This design began as an antibody Fv sitting against a DUF6883 domain-containing protein from Dethiosulfovibrio. Nothing was tested at the bench: every structure and every effect on binding described here is a computed prediction.

The target: MASLNNLTIEIPEAKIFRYALNEQHPSGKHKAFVFESVLGFNSSNGDKLIEKIKAAVLQNVDRLTEKGRTPDGSLRYELILEIEGENGRVAKVLTAWQKIGSTLRLVTIHVCKNR

The starting Fv: VH: QVQLQQPGAELVKPGASVKLSCKASGYNFDYYAMHWVKQRPGRGLEWIGRIAPEYGTAKYNEKFKSKATLTVDKPSSTAYMQLSSLTSEDSAVYYCARYSGYPPGRLSYWGQGTTLTVSS VL: QAVVTQESALTTSPGETVTLTCRSSTGAVTTFNNANWVQEKPDHLFTGLIGGTSSRQPGVPARFSGSLIGDKAALTITGAQTEDEAIYFCALRYNGHTVFGGGTKLTVL

Backbone model:
Amino acid sequence: MASLNNLTIEIPEAKIFRYALNEQHPSGKHKAFVFESVLGFNSSNGDKLIEKIKAAVLQNVDRLTEKGRTPDGSLRYELILEIEGENGRVAKVLTAWQKIGSTLRLVTIHVCKNR
Amino acid sequence: QVQLQQPGAELVKPGASVKLSCKASGYNFDYYAMHWVKQRPGRGLEWIGRIAPEYGTAKYNEKFKSKATLTVDKPSSTAYMQLSSLTSEDSAVYYCARYSGYPPGRLSYWGQGTTLTVSS
Amino acid sequence: QAVVTQESALTTSPGETVTLTCRSSTGAVTTFNNANWVQEKPDHLFTGLIGGTSSRQPGVPARFSGSLIGDKAALTITGAQTEDEAIYFCALRYNGHTVFGGGTKLTVL
């Protein structure tokens, strides 16, 4: 298996601000509602969500689960993180990643339904 | 209104274990992390750890990892901290605390504290 | 393990402005550290003052303000009063855990 040590974590701002926390996005608006209602994240504090996910994935690299390959051949990983939100609530967040060299790039996030 | 209820005092002998309780009311206990804090008289505060009641998962200050065990009983909305192998250094006031949900990020809710005395 | 450092003691006078600081051993304090300030009065009364760096709790007098100054979190009391004599703790958050400073004893003479 490829080494998962010394990874660089990349979270594109568009995945967060234009999609996951964007109440106006046609397909992402339900995610934005859930992130705000469950964890208190919205477009005004989305930088804190980015930092929490970066810190959490780096602390949980050993639990990354390989999920096959992207169409370009890159390995895909998933990791469910316990995130304490800005409102003090704790919920599981699924994070999906693509590994590009030593960089783990975020593909998607969502709050897990099964509490 | 959020309330965190703790017993006022506990007296225990060295070498024993004690299980301190924190009964929560006025909110959904399962959703919010419960934090534990130690205060020795005339000294600072020390964060012991916190537990996520929904999942039963705890994070600890490394200093307390071998001393404290955090658990919850969700049906009774009660958090517990067990302290093992008690010594006089464990004599302190122990608080449970919770951060505010809105506005977020404030250490707003504190129990009244339990004064633990470890004496022979 | 992060260490949070505060002045051990400060002395001020009624009407003066005093600033208490809170330093992190890991680097500059940012809004991600969610700085909180808690007051302990001599009668063992705890009162949360500030959270989220600068967010004042309800009922806390406006003379208390929180900020970031340089690399540190700061609690500023503008126009200190005799009842402000207390011990002040800061707390900084790191990756899901909280570290308290040692507390600053403020004397108002």

HC and LC denote the antibody's heavy and light chains, each numbered sequentially. The heavy chain lay along two target strands and the loop joining them. HC Y31 and Y32 rested on target R89, with a backbone hydrogen bond running from HC Y31 to target V90. HC A52 and Y55 covered target V90, HC T57 hydrogen-bonded to target E82, and HC P104 leaned on target E86. On the light chain, LC F32 met a charged target helix, while LC R93 formed a salt bridge with target E84 and sat close to the like charge of target K52.

The first step combined Y to R at HC position 99 with F to L at LC position 32. The tyrosine had only grazed target E84, and the phenylalanine had lain against D47, K48 and E51 on the target helix. This form was predicted to perform worse than the starting design, and it was dropped. The model could not place it with confidence, so there were no new contacts to read, and either substitution could have been responsible.

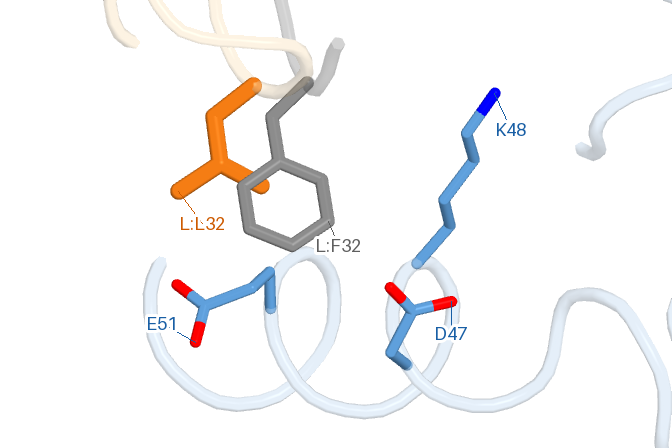
F to L at LC position 32, overlaid on the earlier pose near target D47, K48 and E51, with the old side chain in gray, the new one in orange and target residues in blue. Only one of the repeated predictions is pictured each time, with dashes for its possible hydrogen bonds; the discussion ignores those that don't recur across predictions.

Step two paired P to K at HC position 104, where proline touched target E86, with F to W at LC position 32, against the helix. The pair left the antibody a weaker predicted binder, with no reliable pose. Lysine near a glutamate looks attractive on paper, but removing proline can loosen a loop, and tryptophan may have been too bulky.

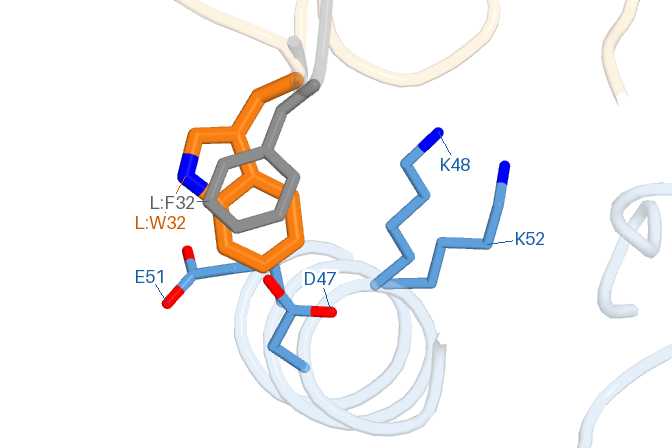
F to W at LC position 32, overlaid on the earlier pose near target D47, K48, E51 and K52.

Step three made two light-chain substitutions, F to E at position 32 on the helix and N to D at position 95, which had brushed target A55 and Q59. Introduced into the starting design, they produced a loss in computed binding, and the placement became uncertain. Both added negative charge, and although the helix carries lysines, its D47 and E51 may have repelled the new glutamate.

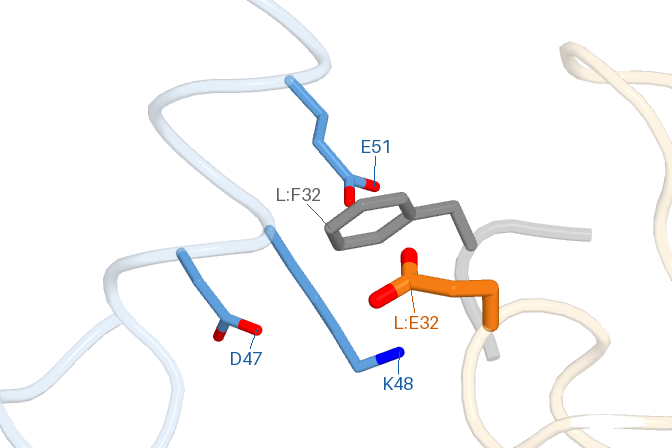
F to E at LC position 32, with target D47, K48 and E51.

Step four changed Y to M at HC position 31 and Y to G at HC position 32, both in CDR-H1. The two tyrosines had rested on target R89, and the second also on G88. This appeared to impair modelled binding, and no trustworthy pose emerged. Glycine offers no side chain to cover the strand and makes a loop more flexible, a plausible cost, though it was not separated from the methionine.

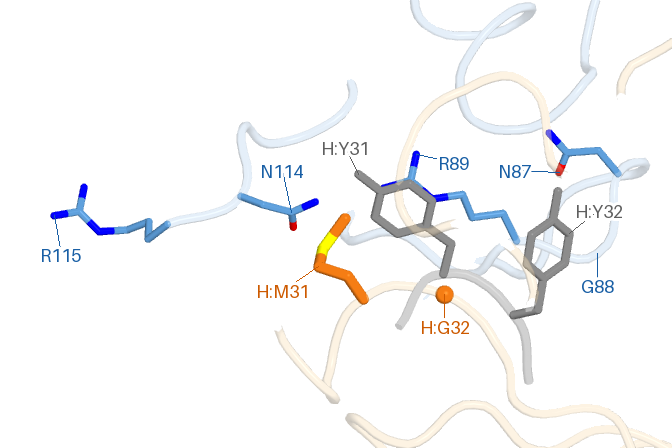
Y to M at HC position 31 and Y to G at HC position 32, with target N87, G88, R89, N114 and R115.

Step five combined P to L at HC position 104, beside target E86, with F to E at LC position 32, against the helix. By prediction, the antibody probably bound less tightly, again without a dependable pose. Glutamate at LC position 32 had now lost with two different partners, which cast suspicion on it without clearing the leucine.

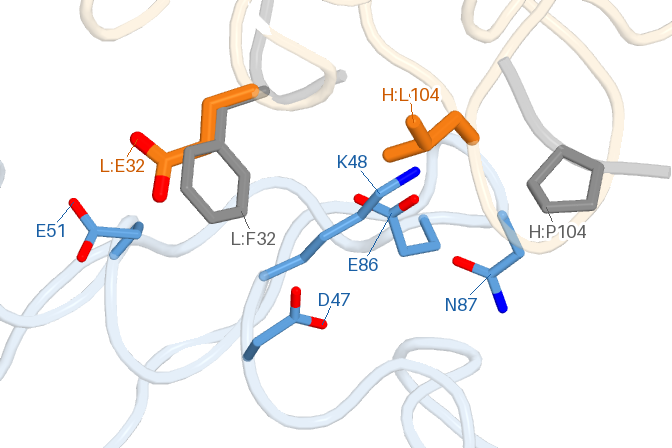
F to E at LC position 32 and P to L at HC position 104, overlaid on the earlier pose near target D47, K48, E51, E86 and N87.

Step six brought Y to V at HC position 31, on target R89, and N to R at LC position 95, at the fringe near target A55 and Q59. This form was predicted to outperform the starting design and became the best design so far. Valine kept both the packing on R89 and the backbone hydrogen bond to target V90, so the aromatic ring was evidently dispensable. The arginine only skimmed the target, as asparagine had. With so little altered, the contacts did not explain the gain.

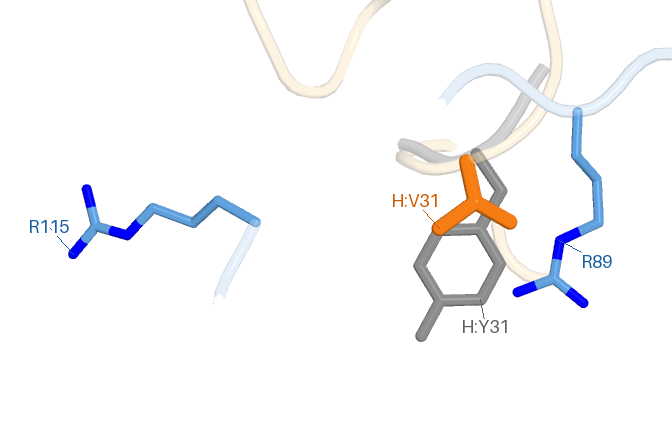
Y to V at HC position 31, with target R89 and R115.

Step seven was a single substitution in CDR-H3, P to R at HC position 103, where the proline had no steady contact with the target. It left the antibody a far weaker predicted binder, with no convincing placement, and was discarded. A residue can matter without touching anything: in this version of the loop, proline may have been maintaining the shape.

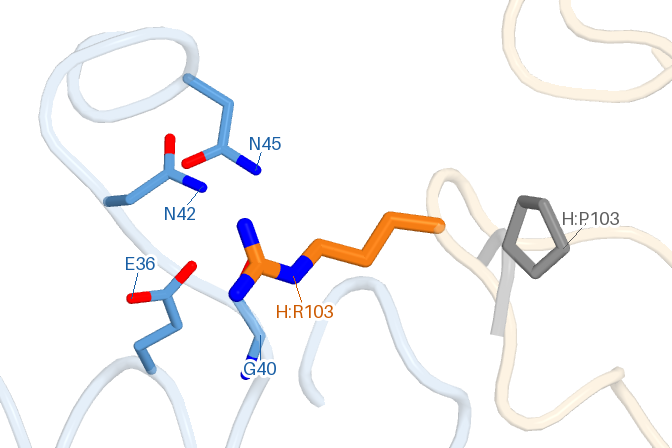
P to R at HC position 103, overlaid on the earlier pose near target E36, G40, N42 and N45.

Step eight joined Y to F at HC position 32, on target G88 and R89, with F to L at LC position 32, on target D47, K48 and E51. Introduced into the best design so far, they produced a gain in computed binding, and both were carried forward. The new phenylalanine held the same contacts without a hydroxyl, while leucine kept D47 and K48 but let go of E51. Elsewhere, HC A33 settled onto target E84, and LC R93 came near the like charge of target K48. Trimming the side chains may have let the antibody seat differently. The same leucine had lost in step one, so its partner or background evidently mattered.

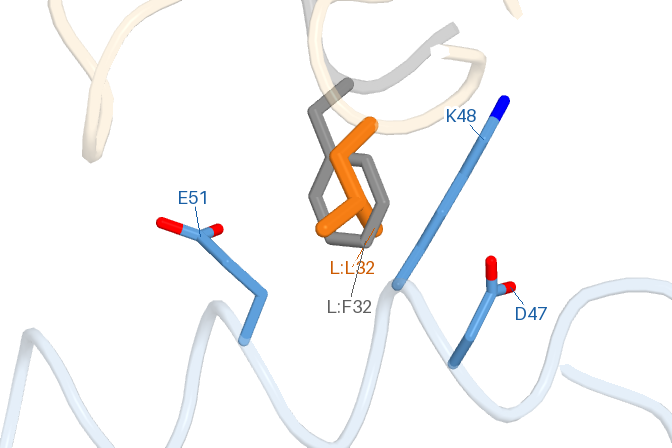
F to L at LC position 32, with target D47, K48 and E51.

Step nine changed V to D at HC position 31, on target R89, and R back to N at LC position 95, which by then rested on target A55. This appeared to impair modelled binding severely, and left the pose unresolved. Aspartate might have been expected to pair with R89, but perhaps valine's nonpolar packing mattered more. Losing the arginine could also have contributed.

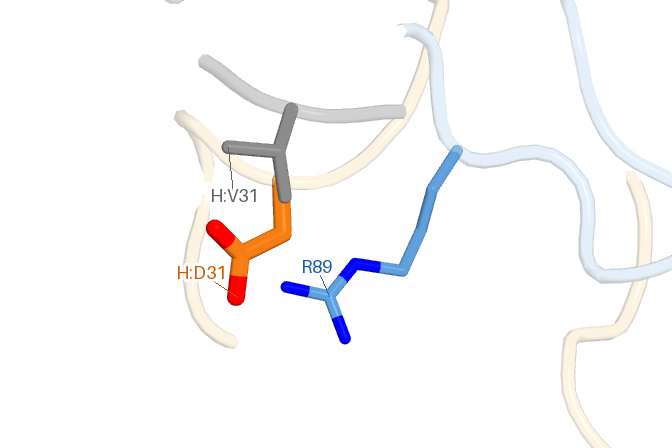
V to D at HC position 31, with target R89.

Step ten combined T to V at HC position 57 with Y to S at HC position 99. The threonine had hydrogen-bonded to target E82, and the tyrosine had lightly touched target E84, N87 and G88. The model suggested that the antibody probably bound far less tightly, and could not position it reliably. Valine has threonine's shape but lacks the hydroxyl needed for that bond, while serine may have left a gap where the ring had been.

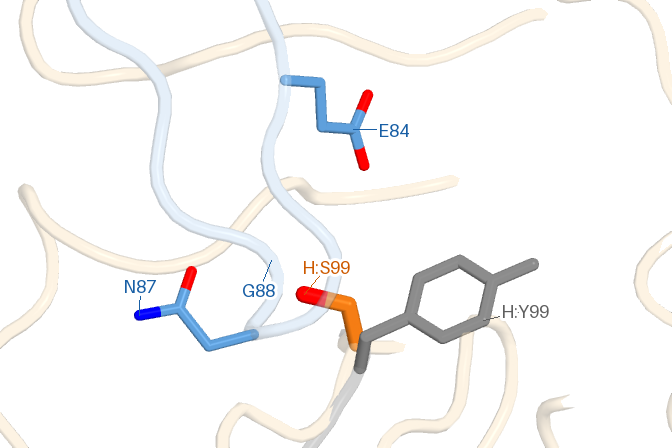
Y to S at HC position 99, overlaid on the earlier pose near target E84, N87 and G88.

Step eleven made E to S at HC position 54 and G to Y at HC position 101, residues that had just reached target N114 and N87, respectively. This form was predicted to perform far worse than the best design so far, and had no credible pose. A large ring in place of glycine could have crowded the target loop or distorted CDR-H3, though the serine's share was unknown.

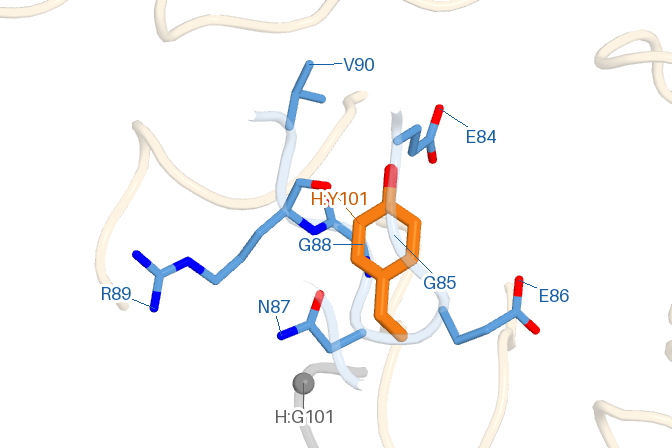
G to Y at HC position 101, overlaid on the earlier pose near the target stretch from E84 to V90.

Step twelve paired V to D at HC position 31, on target R89, with P to S at HC position 104, on target E86 and N87. These left the antibody a much weaker predicted binder, of uncertain placement. A second large loss involving aspartate strengthened the case against it, though it was never tried alone.

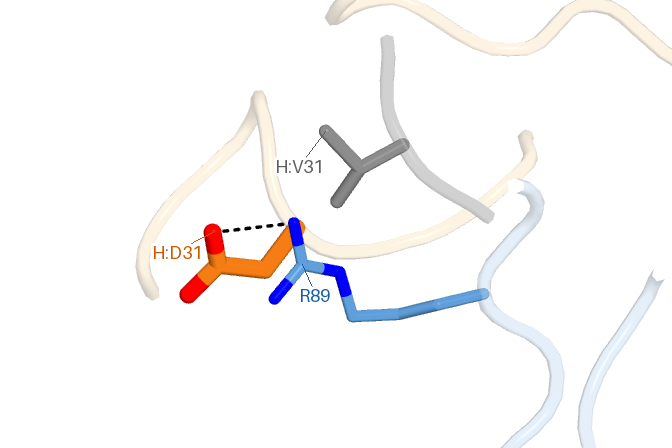
V to D at HC position 31, with target R89.

Step thirteen changed only Y to Q at HC position 102, which had made no lasting target contact. Introduced into the best design so far, it produced a gain in predicted binding and was kept. Glutamine merely brushed target E86 and N87, but its neighbors shifted: HC P103 now packed on E86, while HC P104 lost its packing on both. The benefit therefore seemed to come from a reseating of CDR-H3.

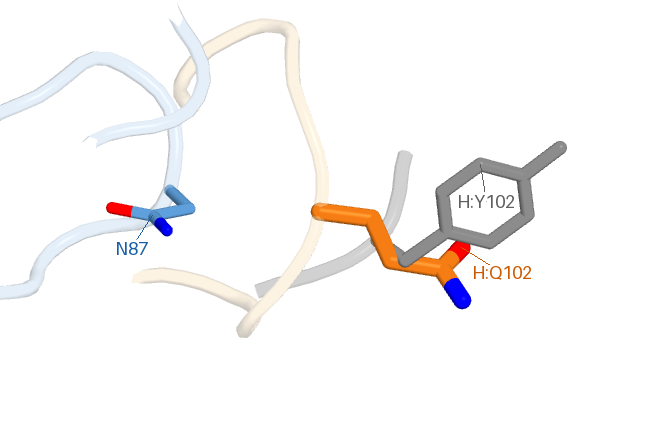
Y to Q at HC position 102, with target N87.

Step fourteen combined P to R at HC position 103 with P to F at HC position 104. The first proline now lay on target G40 and E86, and the second only grazed E86. The pair appeared to improve modelled binding and was carried forward. Arginine formed a salt bridge with target E36, packed on G40 and N42, and made a hydrogen bond involving the backbone with N45. Phenylalanine hardly touched E86. Nearby, HC Y99 packed on target G88, and HC G101 gained a backbone hydrogen bond with target N87. The same arginine had been very costly in step seven, so its long, positive side chain presumably paid off only with the new neighbors or the other intervening substitutions.

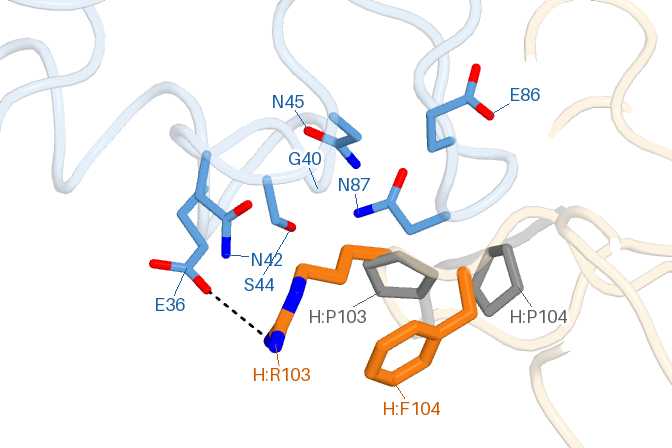
P to R at HC position 103 and P to F at HC position 104, with target E36, G40, N42, S44, N45, E86 and N87.

Step fifteen made G to H at HC position 101 and R to H at HC position 103, replacing the residues bonded to target N87 and E36. In the prediction, this probably left the antibody binding far less tightly. HC H103 still hydrogen-bonded to target E36, N42 and N45, but the salt bridge was gone. HC H101 lost the backbone bond to N87, and HC Y99 came off target G88. A mostly neutral histidine was likely a poor stand-in for arginine, and, as in step eleven, a ring at position 101 may not have fitted.

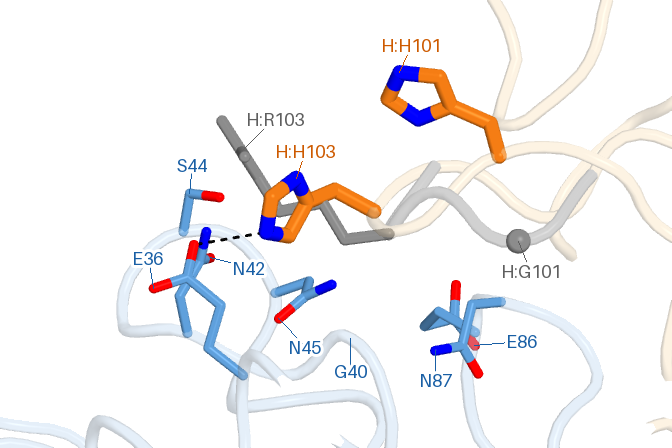
R to H at HC position 103 and G to H at HC position 101, with target E36, G40, N42, S44, N45, E86 and N87.

Step sixteen paired A to T at HC position 33 with N to D at LC position 34. The alanine had packed on target E84 and shared a backbone hydrogen bond with target G88, and the asparagine had hydrogen-bonded to target K48. This form was predicted to perform far worse than the best design so far, and no firm pose was found. Threonine may have been too large for so close an approach, and aspartate, though complementary to K48, may have been repelled by nearby target D47 and E51.

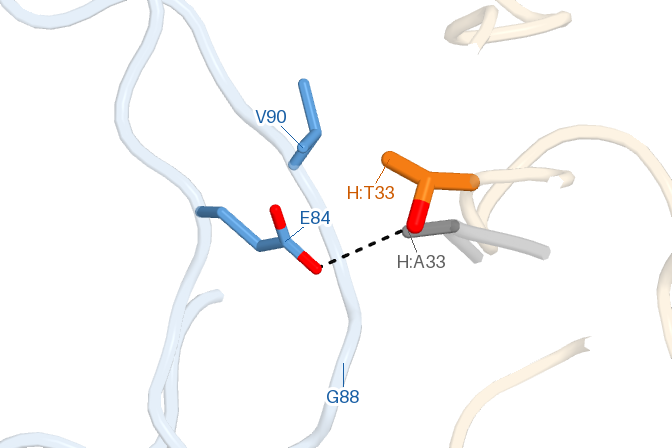
A to T at HC position 33, with target E84, G88 and V90.

The best design overall was the one from step fourteen, with a confidently modelled interface and far better predicted binding than the start. It carried HC V31, F32, Q102, R103 and F104, along with LC L32 and R95.

Its sequence: VH: QVQLQQPGAELVKPGASVKLSCKASGYNFDVFAMHWVKQRPGRGLEWIGRIAPEYGTAKYNEKFKSKATLTVDKPSSTAYMQLSSLTSEDSAVYYCARYSGQRFGRLSYWGQGTTLTVSS VL: QAVVTQESALTTSPGETVTLTCRSSTGAVTTLNNANWVQEKPDHLFTGLIGGTSSRQPGVPARFSGSLIGDKAALTITGAQTEDEAIYFCALRYRGHTVFGGGTKLTVL

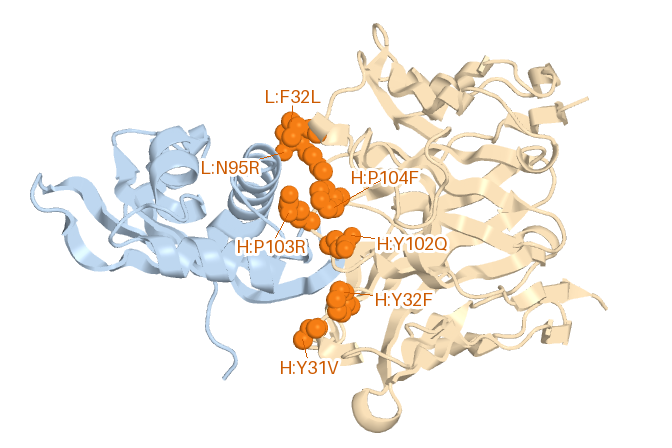
The whole final complex, with the target in pale blue, the antibody in pale orange and the side chains that differ from the start as orange spheres.

For this target, the predictions favor a close fit along the strands and loop from E82 to K92. Backbone hydrogen bonds from HC V31, A33, G101 and G105 reached target V90, G88, N87 and E86, respectively, and small residues at HC positions 33 and 101 seem to permit that approach. Nonpolar or aromatic side chains covered the surface: HC V31 and F32 on target R89, HC Y99 on G88, and HC A52 and Y55 on V90.

The target's glutamates were best met by hydrogen-bond donors and positive charges. HC T57 engaged E82, HC H35 and R50 engaged E84, LC R93 engaged E86, and HC R103 reached E36, given suitable surroundings. At the mixed-charge helix, the favored design used uncharged residues, LC L32 for packing and LC N34 for a hydrogen bond to target K48.

The predictions argue against acids at HC position 31 or facing the helix, added bulk at HC positions 33 and 101, and stripping away the ring at HC positions 32 and 99 or the hydroxyl at HC position 57. All of these warnings come from paired substitutions, so they remain inferences. They also favor judging each CDR-H3 residue in context, since the same arginine featured in both a large loss and a gain.